The target is PduM, a microcompartment protein from Enterococcus, and the sequence used here may cover just one domain of it.

Target sequence: MDGKAISNCMVTMSAIRIGSKNMDELVERIISIINQREQNTLFLSCRTPSHINQGISGFLYNKQIHLTEVDILFLERFIKKDTEDPLVRWLYQSYDYDCRLTFELAFSNTDLIPNELFNECSVKLLNNQGKQYFLFPNKVITYQQIAMLTQEDILLLAAKQLVTDLAKDRLREKKVIVVERSSTLC

The binder is a 66-residue miniprotein with two helices and a tail, and it starts as: SQEMLRRLAEQAAARTLRLSRANGVDPNEESAQFRRVFHDVLAATVAARAELRVATGESPPPRRLR

A model of the two together, with the target as the first chain:
């Protein structure tokens, strides 16, 4: 190996080390922010959705998007993917950034909650006290489906759904709130 | 994973550093350069998670269970 080849290698190594130091700092900053993003929640109200003017900035810095004061009319527009509603359009864009949506309802009547929200939408649904609703599409609810539910989680049962004895025991053990919904809307 | 995130960040940062050096821009400028790398890393991470879900049979975007 003549001195020119070694000299070129040393210059490349030096440039790599200088660029590597700057790259390492940039990489660590990016990793830190993305990891912090996993813990960040963007809160906004369904009634005053001024944050949608941020464009995609909300998605870049927040893994979770928590929408409060959600009413039934908004839920219907969201389920129908009514992209003429700017908030609906913005929320569906958030899925492209792997954001997790949480809707906190402004109402407590569980009969008004559309089943499609659980079956066709990727949304965590909360009552007005922050407790999570669960509804499963199966006619028979088994232990495996509800094993992860905990205290004060709210399981919604449609009129025709059945719960196995083992699942009932688990729900009682974990103090899960079980609500049987009216067949009128379900 | 953290290892996949580090690899993607290293690849994006290296590309950005080479382009900045070629154009004479300080690679430590935080504004548009940082945001561009950050966006690329995040998008790559989302794509990689989507491929993993398909390969493992995990349900697509509905996160009904966590």
């Amino acid at each position: 190996m003549d001195g020119k080849a070694i000299s070129n290698c040393m210059v490349t190594m030096s440039a790599i080390r200088i660029g590597s130091k700057n790259m390492d700092e940039l990489v660590e900053r990016i990793i830190s922010i993305i990891n912090q993003r996993e813990q960040n929640t963007l809160f906004l109200s369904c009634r005053t959705p001024s944050h949608i003017n941020q464009g995609i900035s909300g998605f870049l810095y927040n893994k979770q998007i928590h929408l409060t004061e959600v009413d039934i009319l908004f839920l219907e527009r969201f389920i129908k993917k009514d992209t003429e509603d700017p908030l609906v359009r913005w929320l569906y864009q958030s899925y492209d950034y792997d954001c997790r949506l949480t809707f906190e309802l402004a109402f407590s009547n569980t009969d008004l909650i559309p089943n499609e929200l659980f079956n066709e939408c990727s949304v965590k649904l909360l009552n007005n006290q922050g407790k999570q609703y669960f509804l499963f599409p199966n006619k028979v609810i088994t232990y495996q489906q509800i094993a992860m539910l905990t205290q004060e989680d709210i399981l919604l049962l449609a009129a025709k759904q059945l719960v196995t004895d083992l699942a009932k025991d688990r729900l009682r053990e974990k103090k899960v709130i079980v609500v049987e919904r009216s067949s009128t809307l379900c | 994973s953290q290892e996949m995130l580090r690899r993607l960040a290293e690849q994006a940062a290296a590309r950005t550093l080479r382009l900045s050096r070629a154009n004479g821009v300080d690679p430590n400028e935080e504004s548009a350069q940082f945001r561009r790398v950050f966006h690329d890393v995040l998008a790559a991470t989302v794509a990689a998670r989507a491929e993993l879900r398909v390969a493992t049979g995990e349900s697509p975007p509905p996160r009904r269970l966590r």

The site on PduM is largely helical. One stretch offers the hydrophobic residues M23, L26, V27, I30, I31 and I34, while other segments contribute L60, several tyrosines (Y61, Y92, Y95 and Y97) and charged residues such as E28, E38, D96 and D98. Every structure and every effect on binding described here is computed, not measured.

What happens with L65N, which trades a hydrophobic side chain in the binder's tail for a polar amide? The starting design, our first template, cannot be placed reliably on PduM, so L65 has no known partner. The mutant scores about level with it, and leucine stays. The placement remains uncertain with asparagine, leaving no contacts to interpret.

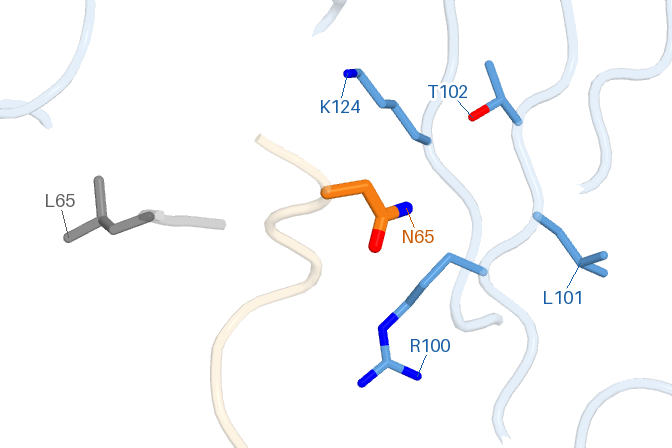
L65N, with the old binder laid onto the new pose, shows the old side chain in gray, the new one in orange and target R100, L101, T102 and K124 in blue. These views use one predicted model apiece and draw its polar contacts as dashes; only those that persist from model to model count as bonds in the text.

How does a large aromatic ring fare in the first helix? L5W replaces another leucine whose contacts cannot be assigned. The predicted effect is negative. This mutant also lacks a dependable binding mode, so the structure cannot say why.

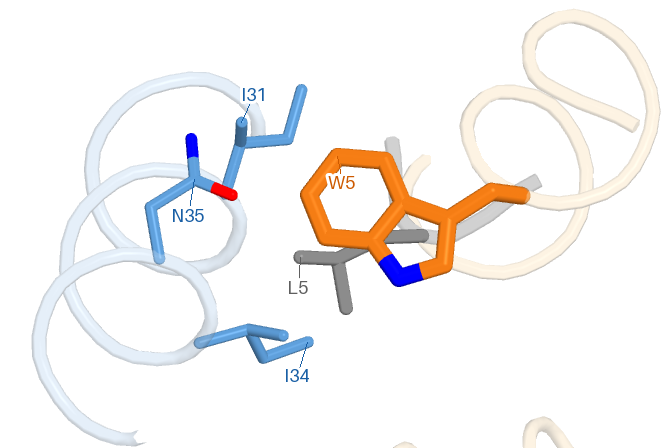
L5W is shown with target I31, I34 and N35.

What if the second helix gives up a side chain altogether? R35G removes a positively charged residue with no established partner. Predicted binding is essentially unchanged, and the template keeps arginine. The glycine makes no consistent contact with PduM. Glycine tends to destabilize helices, but no net cost is evident here.

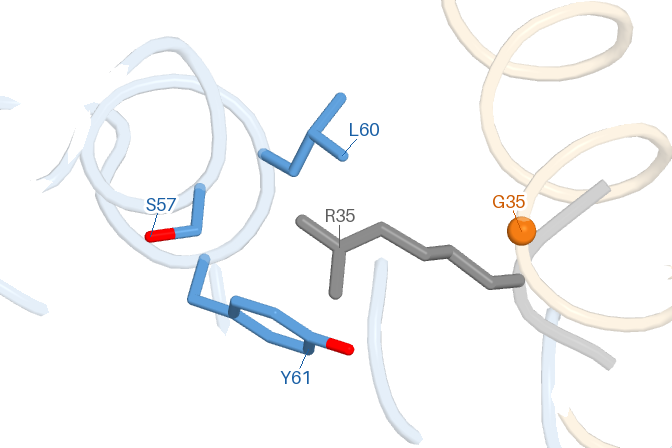
R35G appears with target S57, L60 and Y61.

Does binder position 5 prefer a charge? L5R puts arginine in place of the leucine, whose partners are still undefined. The substitution is predicted to impair binding, and the mutant finds no clear seat on the target. Since tryptophan and arginine both fall below leucine, a moderately sized aliphatic side chain may suit this position.

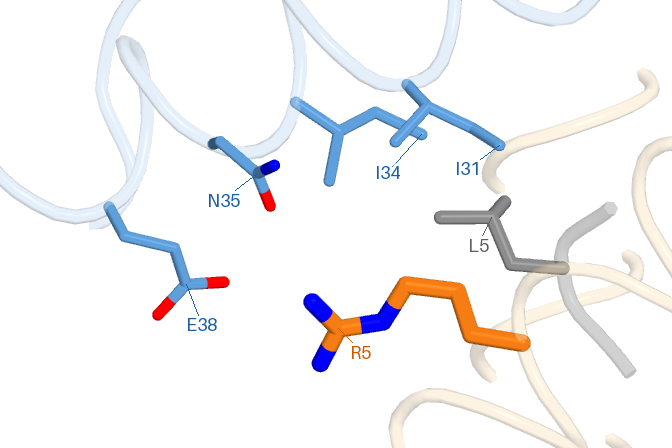
L5R is drawn with target I31, I34, N35 and E38.

What about the opposite exchange, from charged to hydrophobic? E10F replaces a glutamate of the first helix, again with no contacts to go on. The mutant scores below the template. Its position on PduM is too uncertain to tell whether the missing charge or the added ring is responsible.

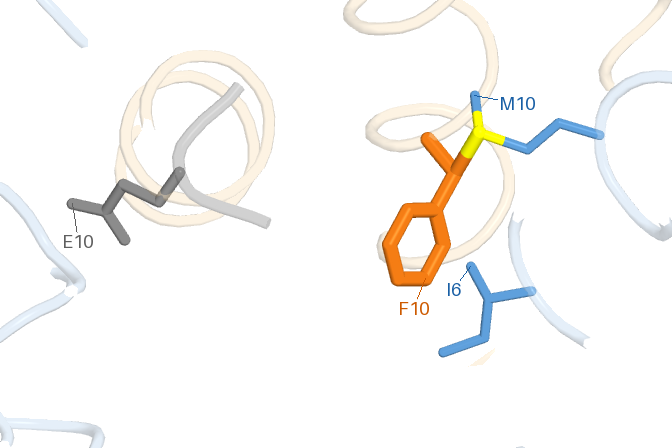
E10F is shown with target I6 and M10, with the old binder laid onto the new pose.

Does a single extra carbon in the second helix matter? V37I enlarges a valine that has no assignable partner. The prediction hardly moves, so valine remains. How the binder sits on the target is still unresolved.

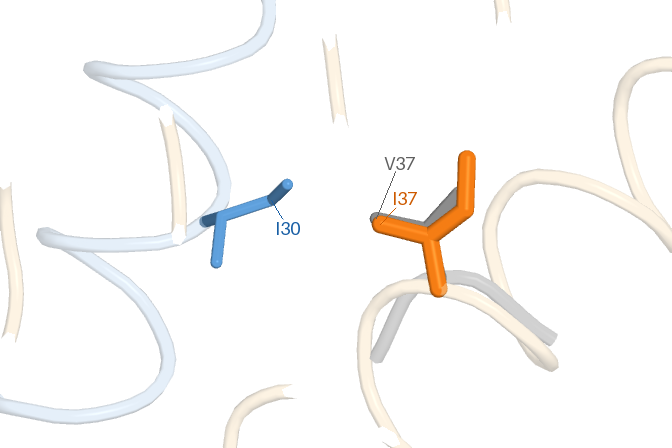
V37I appears with target I30, with the old binder superimposed on the new pose.

What comes of taking a proline out of the tail? P61I frees the backbone from the proline ring at a position whose contacts are unknown. The predicted effect is neutral, and the template is unchanged. No trustworthy arrangement of the two proteins emerges with isoleucine.

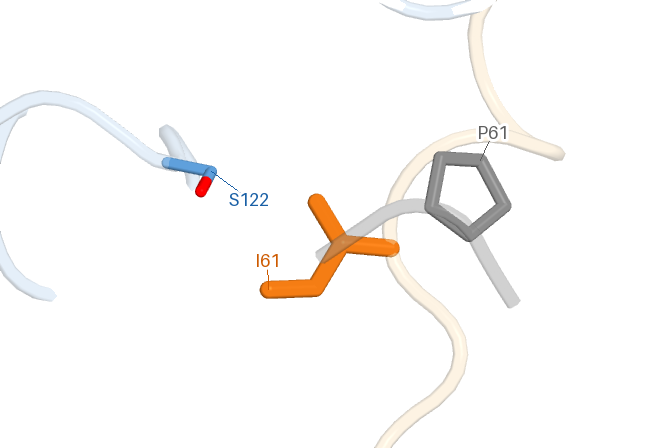
P61I is drawn with target S122.

And what comes of putting a proline in, two residues along? R63P replaces a long, flexible arginine that likewise has no defined partner. This mutant is predicted to bind more tightly and becomes the template. The binder now takes a definite position, with its P63 resting against target Y95. Proline rings pair well with aromatic faces, and proline also restricts the backbone, so the substitution may both supply a contact and steady the tail.

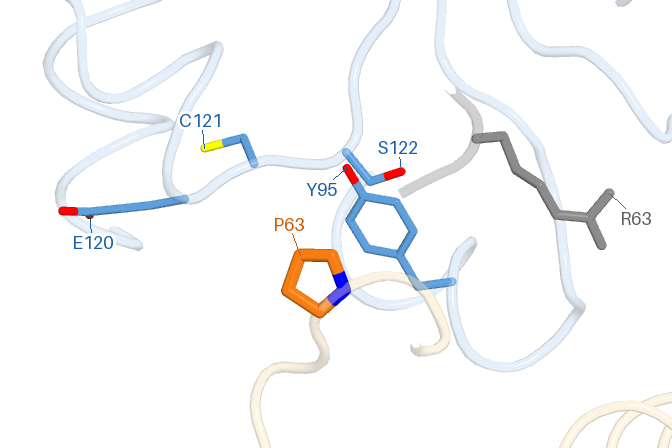
R63P is shown with target Y95, E120, C121 and S122, with the old binder laid onto the new pose.

With P63 in place, how does the second helix respond to an added negative charge? A47E changes an alanine that has no persistent contact with PduM. The result is a predicted loss, and the binder's placement becomes uncertain again. No contact explains this directly, although a glutamate might be unwelcome at a site that includes the acidic target residues D96 and D98.

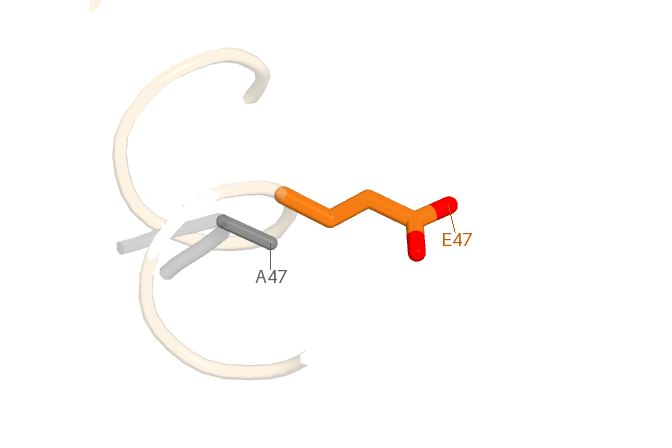
A47E is shown with no target residue close enough to be drawn.

Can an aromatic ring stand in for a charge in the tail? R64Y replaces an arginine that forms a salt bridge with target D96. The mutant is predicted to bind more weakly, and it no longer docks in a reliable way. Tyrosine cannot supply the positive charge, which suggests that the pairing with D96 helps to anchor the tail.

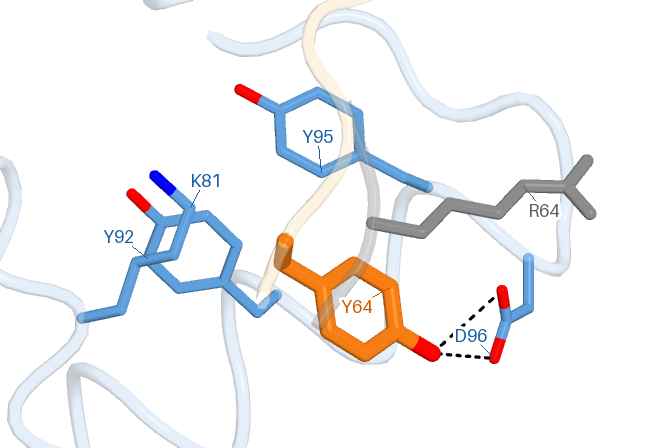
R64Y appears with target K81, Y92, Y95 and D96.

What does an extra carbon do at binder position 46? V46I enlarges a valine of the second helix that lies against target Y97 and D98. The substitution is predicted to improve binding, and the template now carries V46I/R63P. Isoleucine touches the same target residues, so the likely explanation is a fuller fit against a surface that valine already reaches.

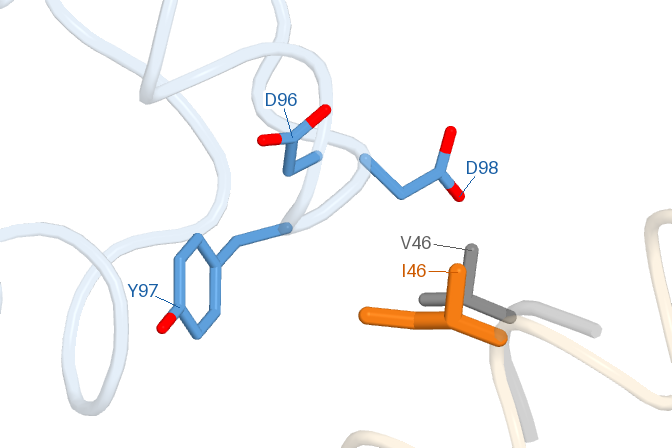
V46I is drawn with target D96, Y97 and D98.

What happens when a polar residue in the first helix turns hydrophobic? T16I replaces a threonine that makes no lasting contact with the target. The result is a large predicted gain, and T16I joins the template. Yet the new isoleucine only grazes target L26 and I30.

The wider change is that the binder shifts on PduM. Binder A9 moves from target V27 to I30, binder A13 settles on V27, and binder A14 meets target M23. In exchange, binder Q2 loses its hydrogen bond to target N35, and binder F34 leaves target L26. The benefit plausibly comes from reseating the first helix along the hydrophobic stretch, more than from the isoleucine's own contacts.

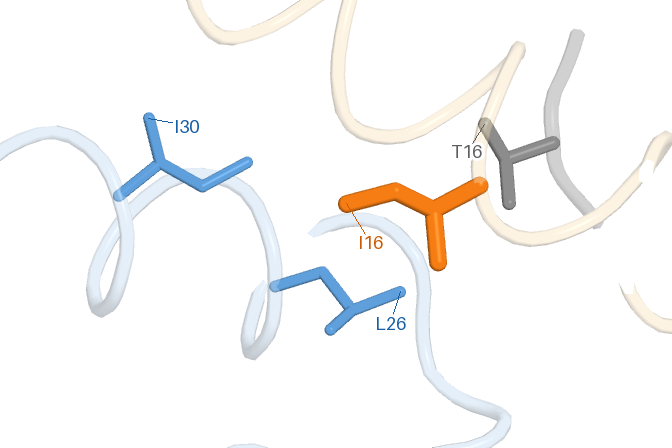
T16I is shown with target L26 and I30.

How does a much larger side chain fare in the middle of the second helix? A43F replaces an alanine that sits against target L60. The mutant scores below the template. Phenylalanine keeps the L60 contact and also reaches target Y97, but binder H39 loses its packing against target Y61. The ring may be too bulky to let the neighboring part of the helix lie flush, in which case the added contact costs more than it returns.

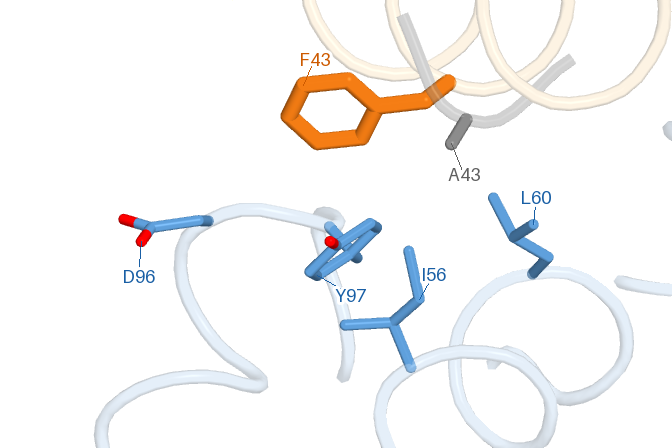
A43F appears with target I56, L60, D96 and Y97.

Would alanine serve at binder position 63? P63A removes the proline, which in this template touches target Y95 and S122. The predicted effect is negative. Alanine loses Y95 and only brushes S122, consistent with a role for the proline ring in packing, in shaping the tail, or in both.

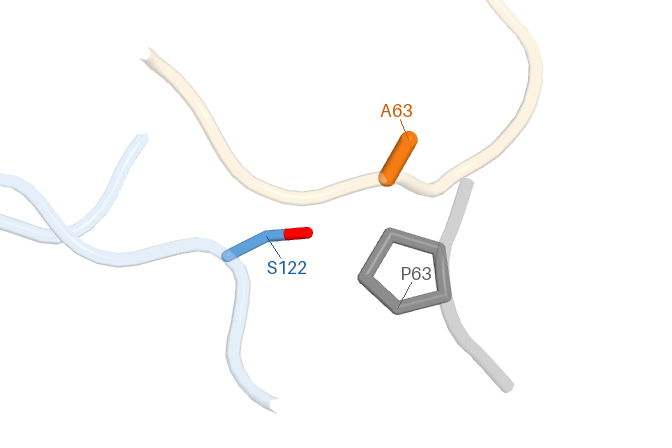
P63A is drawn with target S122, with the old binder superimposed on the new pose.

How does the original arginine compare there, now that both helices have changed? P63R replaces the same proline that lies against target Y95 and S122. It is predicted to impair binding, so proline stays. The arginine instead leans on target E120 and forms a hydrogen bond to its backbone. That bond apparently does not repay the loss of proline's packing and rigidity.

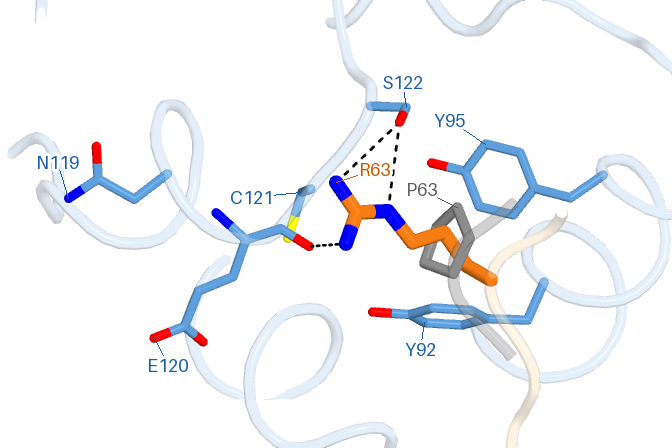
P63R is shown with target Y92, Y95, N119, E120, C121 and S122.

What does a ring bearing a hydroxyl do at binder position 17? L17Y replaces a leucine of the first helix that contacts target K21, M23 and L26. The mutant scores about the same as the template, and leucine is retained. Tyrosine forms hydrogen bonds to the backbone of target N22 and M23 and lies against both, as well as L26. Binder I16 and F38 gain packing with target L26, while binder P27 and N28 lose theirs with target K21, and binder F34 parts from target G19. The gains and losses seem to cancel.

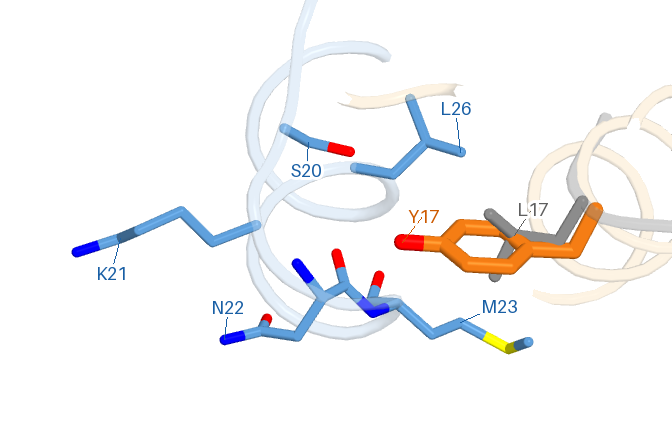
L17Y appears with target S20, K21, N22, M23 and L26.

The best design overall is T16I/V46I/R63P. It is predicted to bind far more tightly than the starting design, and its interface is modelled with confidence.

Final sequence: SQEMLRRLAEQAAARILRLSRANGVDPNEESAQFRRVFHDVLAATIAARAELRVATGESPPPPRLR

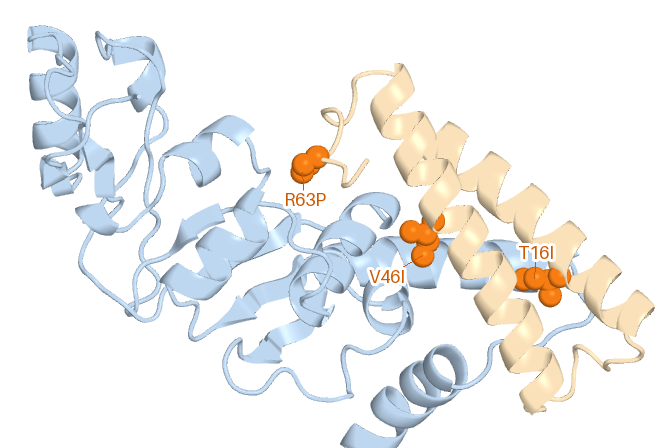
The whole final complex is shown with the target in pale blue, the binder in pale orange and the side chains that differ from the start as orange spheres.

The predictions favor a binder that engages PduM with both helices, the loop between them and the tail. On the binder's first helix, the small A9, A13 and A14, flanked by the aliphatic L5 and L17, cover the target's hydrophobic stretch from M23 to I34, and binder R6 pairs with target E28. Isoleucine is strongly favored over threonine at position 16, apparently for the way it seats this helix. In the connecting loop, binder P27, N28 and E30 make hydrogen bonds along target residues R17 to K21, though no mutant tests their importance.

On the second helix, binder F34, F38 and L42 supply hydrophobic packing, and H39 forms a hydrogen bond with target Y61. The predictions prefer a small residue at position 43, against target L60, and isoleucine at 46, among target I34, R37, L60 and Y97. Binder arginines meet the target's acids: R49 pairs with E38, R53 with E38 and D98, and R64 with D96. The tail does best with proline at 63, against target Y95.

The changes to avoid, by these predictions, are tryptophan or arginine at binder position 5, phenylalanine at 10 or 43, glutamate at 47, alanine or arginine at 63, and tyrosine in place of the charge at 64. The warnings at 5 and 10 are the hardest to interpret, because they come from designs with no reliable placement on the target.